# Fitting a nanobody to a bacterial VOC family protein

This site on a bacterial VOC family protein poses a problem of mixed chemistry. Leucines, methionines and aromatic rings lie among charged groups, spread over strands, loops and helix. A binder has to cover the nonpolar surface without burying polar groups that then lack a partner.

Target sequence: MAKKASVAGKRKLSPAKKTTAVKKKRTVKKVVVKSKRPSKPKKKVLTTPKGYSSVTPYLIIDKASKAIDYYQKIFGAKVVMRMEKPGGKIGHAELKIGDSKIMLADEFPDMGACSPRAFGGCAVSIHLYTKNVDDVVKRAVAGGAKLLMPVMDMFYGDRSGSIEDPFGHRWYISTHIEDVTPATMRKRAAELYAKKK

Starting nanobody (VHH, 116 residues): QVQLQESGGGLVQAGGSLRLSCVASGRISSFDALVWFRQAPGKERKFVAAIIGGSTKYAESVKGRFTISRDNAKNTVHLQMNSLKPEDTAVYYCHSGYYRGLPSYWGKGTQVTVSS

Here is the predicted structure of the unmutated complex.
Amino acid sequence: MAKKASVAGKRKLSPAKKTTAVKKKRTVKKVVVKSKRPSKPKKKVLTTPKGYSSVTPYLIIDKASKAIDYYQKIFGAKVVMRMEKPGGKIGHAELKIGDSKIMLADEFPDMGACSPRAFGGCAVSIHLYTKNVDDVVKRAVAGGAKLLMPVMDMFYGDRSGSIEDPFGHRWYISTHIEDVTPATMRKRAAELYAKKK
Amino acid sequence: QVQLQESGGGLVQAGGSLRLSCVASGRISSFDALVWFRQAPGKERKFVAAIIGGSTKYAESVKGRFTISRDNAKNTVHLQMNSLKPEDTAVYYCHSGYYRGLPSYWGKGTQVTVSS
Repeated sequence: MAKKASVAGKRKLSPAKKTTAVKKKRTVKKVVVKSKRPSKPKKKVLTTPKGYSSVTPYLIIDKASKAIDYYQKIFGAKVVMRMEKPGGKIGHAELKIGDSKIMLADEFPDMGACSPRAFGGCAVSIHLYTKNVDDVVKRAVAGGAKLLMPVMDMFYGDRSGSIEDPFGHRWYISTHIEDVTPATMRKRAAELYAKKK
Repeated sequence: QVQLQESGGGLVQAGGSLRLSCVASGRISSFDALVWFRQAPGKERKFVAAIIGGSTKYAESVKGRFTISRDNAKNTVHLQMNSLKPEDTAVYYCHSGYYRGLPSYWGKGTQVTVSS
């Protein structure tokens, strides 16, 4: 689906159309005020379209259609928009994962759009919160992801693991298990630094 | 910018011990996740042991035999491998993941061969 329909069907109705209609008579002694109910006010265009966040990751993927299937299966992603190029490549797609979106497209090396494998790895990791990190990481690895960090409880209140998906993109996947105040976090971090191992 | 160098591999008879080391060129902190993986010939790379902060985790196949530890002063992580079995034969890789993020680095690996 394209961005929320730009003002389609509700394109800004210019007040000028109604004003122009009123000005045709010069000698009428009474002003004919066109007291028609106003057409619906034009809505202002949101600077961030409804349903989108200020920041959205855009992934370049070799075999992006397969990645969409993988993200649907593993992360419960839902396709919001899918635009194909000739030849079946993904020109642009948008997926919803939880309350957030990601965007993606197939490689286009002639224009400098390459997947992480062209660069020997990925410099970005996407942090994903999920209800059951153990299940998600297990299924991700069974589906072809490489395990980078096993699922463990972290001092800052997350149970986390990390993977590289079959397409070379990196995910830091967590289930939040404890709200840790900044003060407690600083105390725990200080205790970790003080330990000799 | 972190570079990892594994050492300590070699040939050992079953029942023997080896100590692997992984030296990082950048600073290692208690927040860094440091992970040992191994890859047997023709097999996929498998998790062995991890350390982050004071927490450790081991693969079931090595629990009680292997111990991971870190020496932050020397920027080094160790894997003490006791009671070695032929099934432990593999290239052992050190892997570093920064707290909540990238970059992630792999060492070149060190060969461990356990003979009967």

All structures and outcomes here are computed predictions, and none is an experimental measurement. Numbering runs sequentially along each chain, not by an antibody scheme. Swaps are always in the binder, whose variable loops are CDR1, CDR2 and CDR3. Each variant is built on the running best and compared with it.

## A50P + Y99F

A50 in CDR2 rests on target P150, while Y99 in CDR3 lies against target F155 and Y156. The predicted effect is negative, and the variant cannot be placed reliably on the target. Proline may distort the backbone, or the tyrosine hydroxyl may matter. The starting design stays.

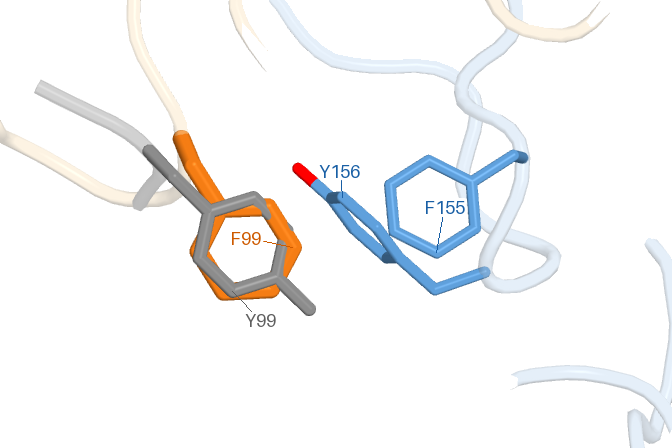
Y99F beside target F155 and Y156, with the old side chain gray, the new one orange and target residues blue. The close-ups each come from a single predicted structure, whose polar contacts are dashed; the description keeps to bonds found in a majority of the models.

## G53P + Y99N + S104N

G53 in CDR2 grazes target L192, Y99 meets target F155 and Y156, and S104 in CDR3 hydrogen-bonds to target R170. Predicted binding is essentially unchanged, and the swaps are not kept. P53 presses on L192, N104 keeps the bond while leaning on R170, and N99 makes only glancing contact. Gains elsewhere may offset the lost ring.

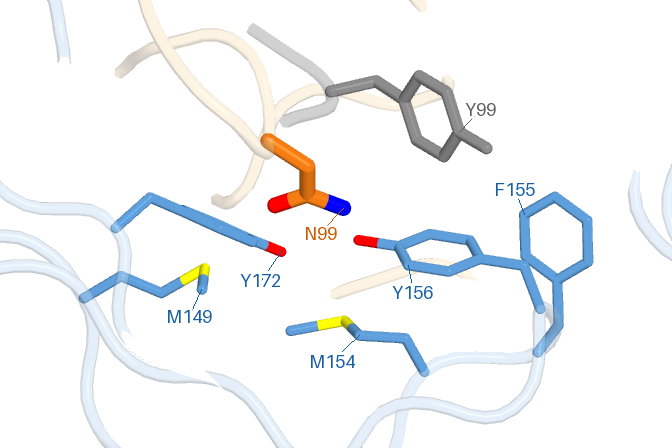
Y99N with target F155, Y156 and Y172.

## F31Y + R100K + S104A

F31 in CDR1 contacts target F155, A189 and Y193. R100 in CDR3 lies along target Y156 and Y172 and forms a salt bridge with target D158, while S104 bonds to target R170. The calculation disfavors this variant and finds no dependable arrangement. Alanine cannot supply the side-chain hydrogen bond, and lysine lacks arginine's flat guanidinium group, so either could contribute.

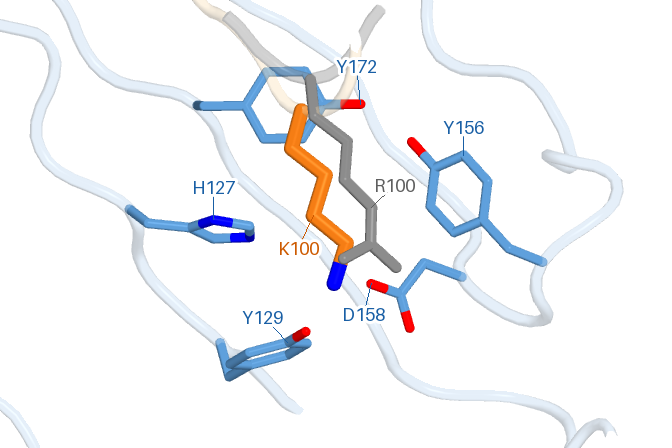
R100K among target Y156, D158 and Y172.

## S30I + H95L + R100I

S30 in CDR1 and H95 in CDR3 hydrogen-bond to the target backbone at L192 and L148, respectively, and R100 pairs with target D158. Together the swaps are expected to hurt. The binding geometry becomes uncertain, plausibly because hydrocarbon side chains cannot reproduce these polar links.

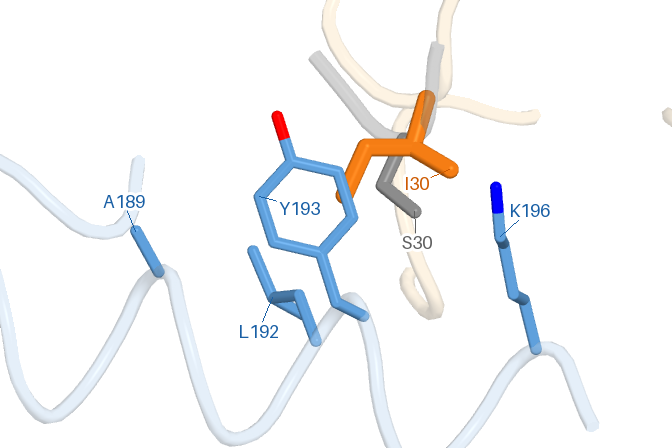
S30I near target L192, Y193 and K196.

## F31M + H95Y + L102E

F31 sits against target F155, A189 and Y193, H95 against target L148, and L102 in CDR3 against target S125 and R170. This variant is predicted to bind more weakly. No trustworthy complex emerges to show why, though tyrosine may be too long to replace histidine.

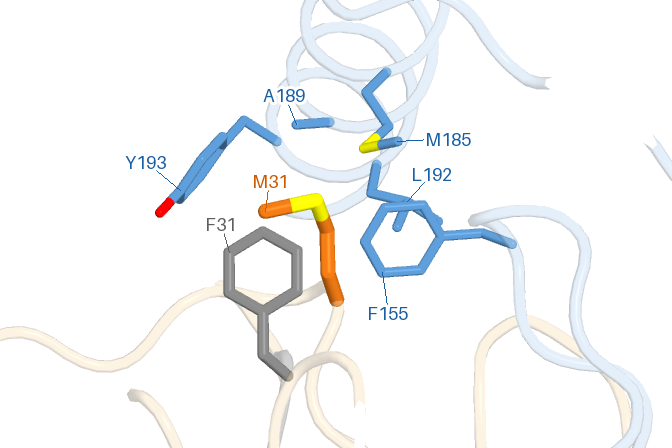
F31M with target F155, A189 and Y193.

## S30M + A50K + S104E

S30 bonds to target L192, A50 touches target P150, and S104 bonds to target R170. Predicted binding is reduced, so the starting design remains the running best. The variant's placement is unresolved, but a long, charged lysine seems poorly suited to a close contact with proline.

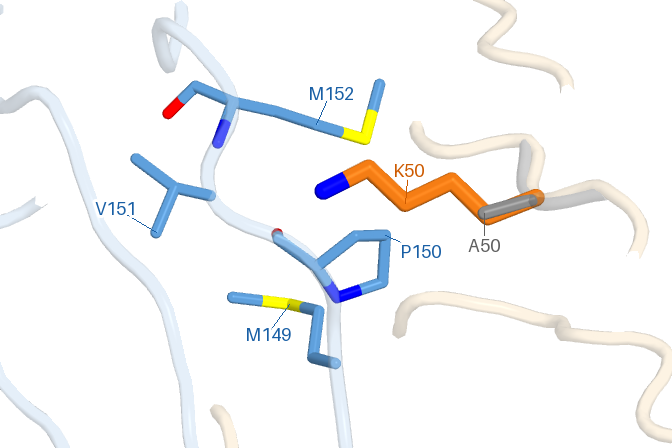
A50K near target P150 and M152, with the variant laid onto the earlier design's pose.

## A33I + G53Y + T56V

A33 in CDR1 contacts target M149. In CDR2, G53 and T56 only brush target L192 and M152, respectively. The predicted effect is positive, and this variant becomes the running best.

Y53 spans target M154, F155 and L192, while I33 stays on M149 and V56 remains peripheral. Binder D32 gains a salt bridge to target K196, although binder F31 leaves target F155 and A189. Covering nonpolar surface with a ring is a likely benefit, but no swap is tested alone.

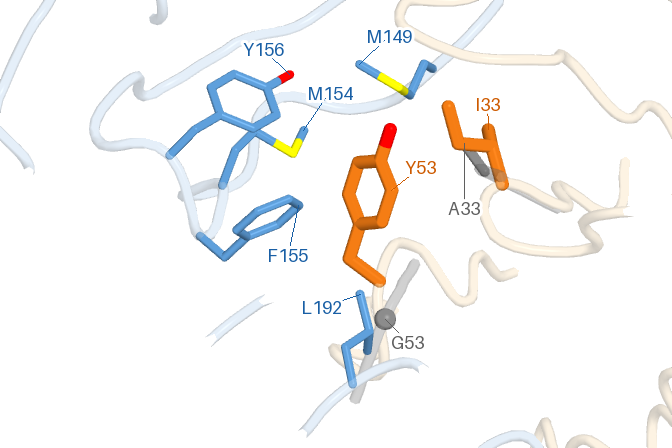
G53Y and A33I with target M149, M154, F155 and L192.

## G54Y + K57V + R100I

In CDR2, G54 skims target L192, while K57 touches target P150 and M152 and bonds to the backbone of target V151, near the like charge of target R159. R100 rests on target Y156 and Y172. The variant is strongly disfavored and has no credible docked position. Losing the lysine's bond or the arginine's reach may outweigh any relief of charge repulsion.

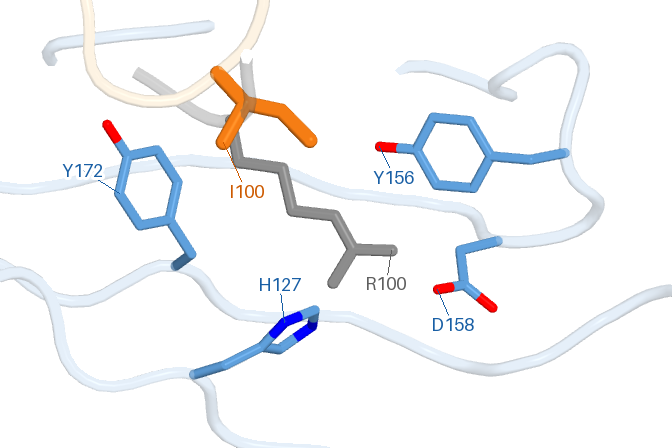
R100I beside target H127, Y156 and Y172.

## I52N + G54Y

I52 in CDR2 covers target M149, P150, M152 and M154, and G54 scarcely reaches target L192. Predicted binding is improved, and both swaps carry forward.

N52 retains contact with M152 and hydrogen-bonds to the backbone of target D153. Y54 meets target F155, to which binder F31 also returns, while the binder's D32 salt bridge is lost. A polar side chain can apparently serve amid methionines when it finds a backbone partner. G54Y also looks less likely to have caused the previous loss.

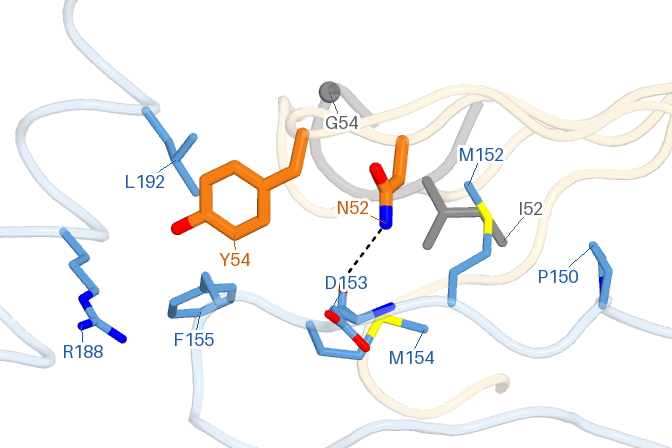
I52N and G54Y with target M152, D153 and F155.

## A50Y + Y98M + R100F

A50 abuts target P150, Y98 in CDR3 has no lasting target contact, and R100 engages target Y156 and D158. The predicted effect is strongly negative, with no well-defined complex. Crowding at position 50 and loss of the salt bridge are both plausible causes.

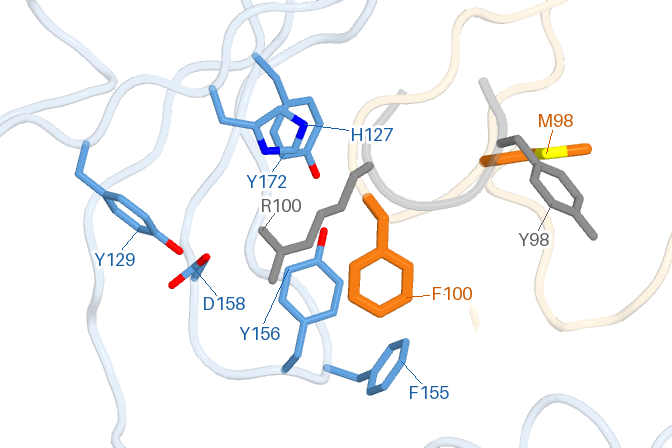
R100F and Y98M near target Y156, D158 and Y172.

## I33M + H95V + S104W

I33 touches target M149 and M154, H95 bonds to the backbone of target L148, and S104 bonds to target R170. This combination is expected to hurt greatly, and the binder's position becomes doubtful. Valine cannot make histidine's side-chain bond, and tryptophan may overfill a site that suits serine.

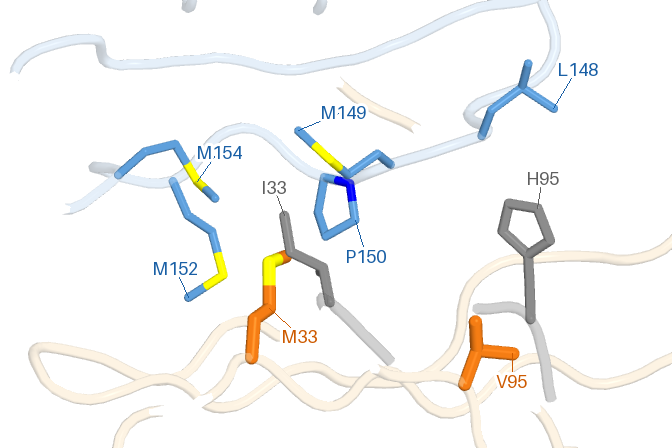
I33M and H95V with target L148, M149 and M154.

## S30G + R100A

S30 bonds to the backbone of target L192, and R100 contacts target Y156 and D158. The variant is predicted to bind more weakly. G30 disengages, and A100 reaches only target Y172. Binder Y99 also loses target F155, suggesting that trimming these side chains loosens neighboring contacts too.

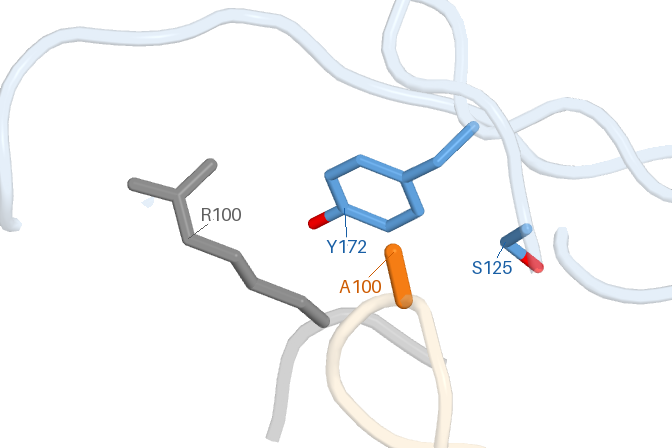
R100A with target S125 and Y172, the old binder laid onto the new pose.

## F31I + S104D

F31 lies against target F155, A189 and L192, and S104 hydrogen-bonds to target R170. The predicted effect is about neutral, so the running best stands. I31 keeps those partners and adds target Y193, while D104 forms a salt bridge with R170. The cost of stripping water from charges may cancel the benefit of pairing them.

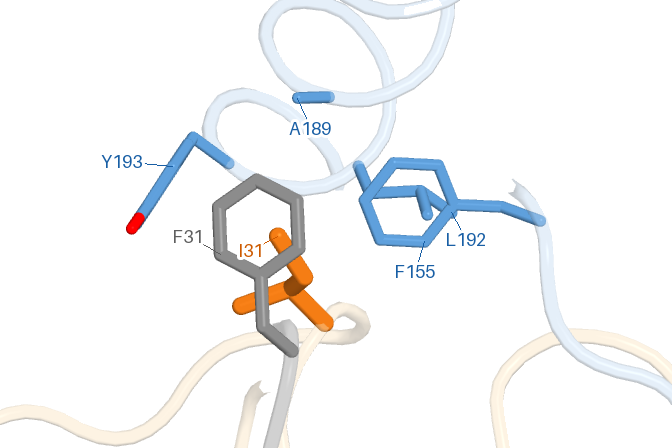
F31I among target F155, A189, L192 and Y193.

## F31E + Y99F + G101E

F31 contacts target F155, A189 and L192, Y99 meets target F155 and Y156, and G101 in CDR3 grazes target R170 and Y172. The calculation disfavors these swaps. F99 preserves its aromatic contacts, but neither glutamate finds a steady partner. Trading nonpolar packing for unpaired charge is the likely cost.

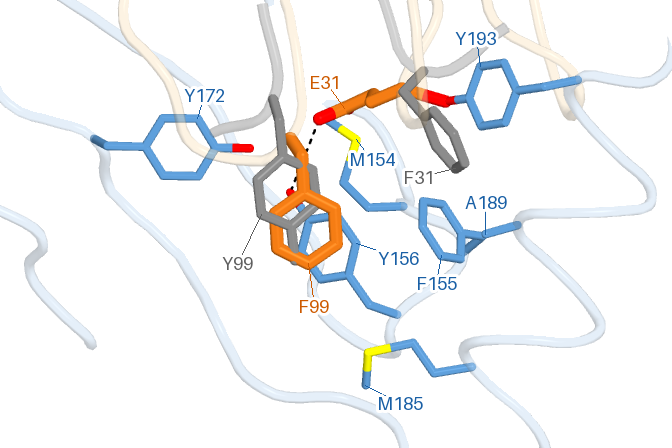
F31E and Y99F with target F155, Y156 and A189.

## S29Y + I51D + L102P

S29 in CDR1 and I51 in CDR2 lightly touch target K196 and M152, respectively, while L102 rests on target V124 and S125. This variant is predicted to bind more tightly and becomes the running best.

Direct contacts explain little: Y29 has no steady partner, D51 stays marginal and P102 keeps only S125. Elsewhere, binder D32 regains target K196, binder A50 reaches target M152, and the backbone of binder Y53 bonds to target K195, while binder F31 loses its packing. The loops may have shifted, perhaps with proline stiffening CDR3.

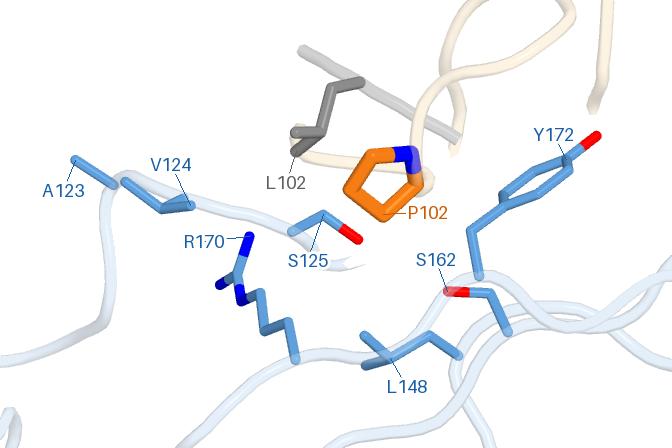
L102P beside target V124, S125 and R170.

## N52I + Y99S

N52 touches target M152 and bonds to the backbone of target D153. Y99 now nestles among target M154, F155, Y156 and L192. Predicted binding is sharply reduced.

I52 recovers its broad nonpolar contact but forfeits the bond, S99 disengages, and binder Y53 loses target K195. An earlier variant tolerates Y99N, so the ring may matter more in this later setting, or the reversal at 52 may bear much of the cost.

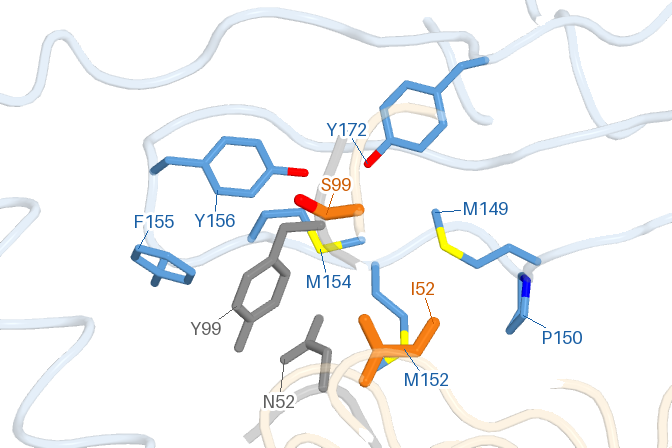
N52I and Y99S with target M152, M154, F155 and Y156.

## I33M + Y54V + P103F

I33 contacts target M149, Y54 covers target D153, M154, F155 and R188, and P103 in CDR3 sits on target L148 and M149. The predicted effect is large and negative, leaving the running best in place.

M33 spreads over more of the target, but V54 keeps only F155 and F103 makes no lasting contact. Polar links to target D153, K195 and K196 also vanish. The tyrosine and proline probably provide a fit that hydrophobicity alone cannot replace.

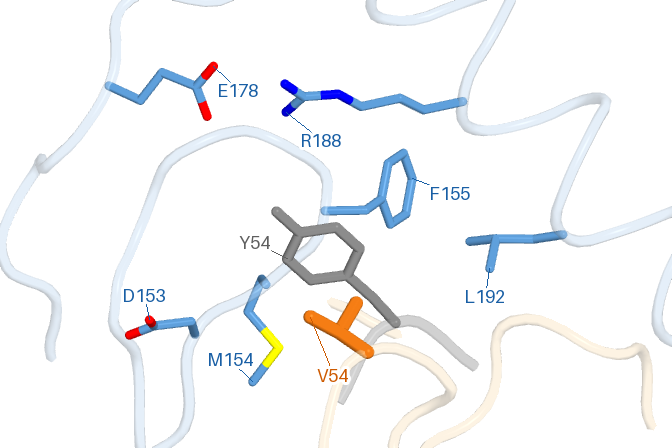
Y54V with target D153, M154, F155 and R188.

## The resulting design

The overall best carries S29Y + A33I + I51D + I52N + G53Y + G54Y + T56V + L102P. The calculation favors it far above the start, with moderate confidence in its interface.

Final sequence: QVQLQESGGGLVQAGGSLRLSCVASGRIYSFDILVWFRQAPGKERKFVAADNYYSVKYAESVKGRFTISRDNAKNTVHLQMNSLKPEDTAVYYCHSGYYRGPPSYWGKGTQVTVSS

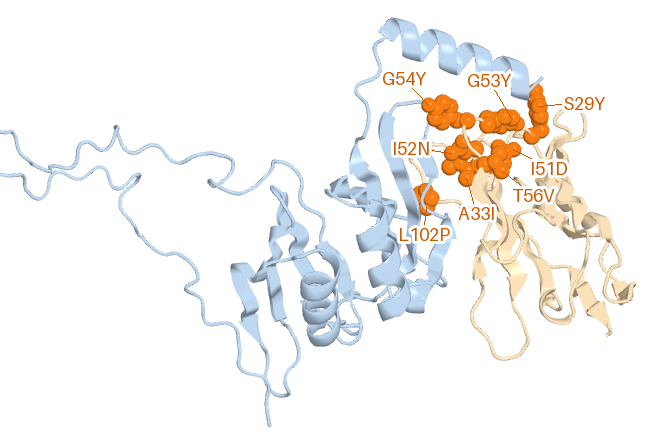
The whole final complex, with the target pale blue, the binder pale orange and side chains that differ from the start as orange spheres.

## What this target wants

The predictions favor aromatic cover around target M154, F155, Y156 and L192, supplied by binder Y53, Y54 and Y99. Along target L147 to M152, they favor compact nonpolar side chains (binder I33, V35, A50 and P103) flanked by framework F37 and F47.

Favored polar contacts often involve the target's backbone: binder N52 and S55 reach D153, binder K57 reaches V151, and framework N72 reaches K195 and K196. Binder D32 adds a salt bridge to target K196. Arginine appears preferred at binder position 100, against target Y156, since every variant replacing it is disfavored.

The predictions argue against bulk or proline at binder position 50, methionine at 33, replacing H95, shrinking Y54, enlarging P103 and adding glutamates at 31 and 101. Position 104 appears to tolerate small polar side chains. Because every variant combines swaps, these preferences are inferences from patterns, not the effects of isolated residues.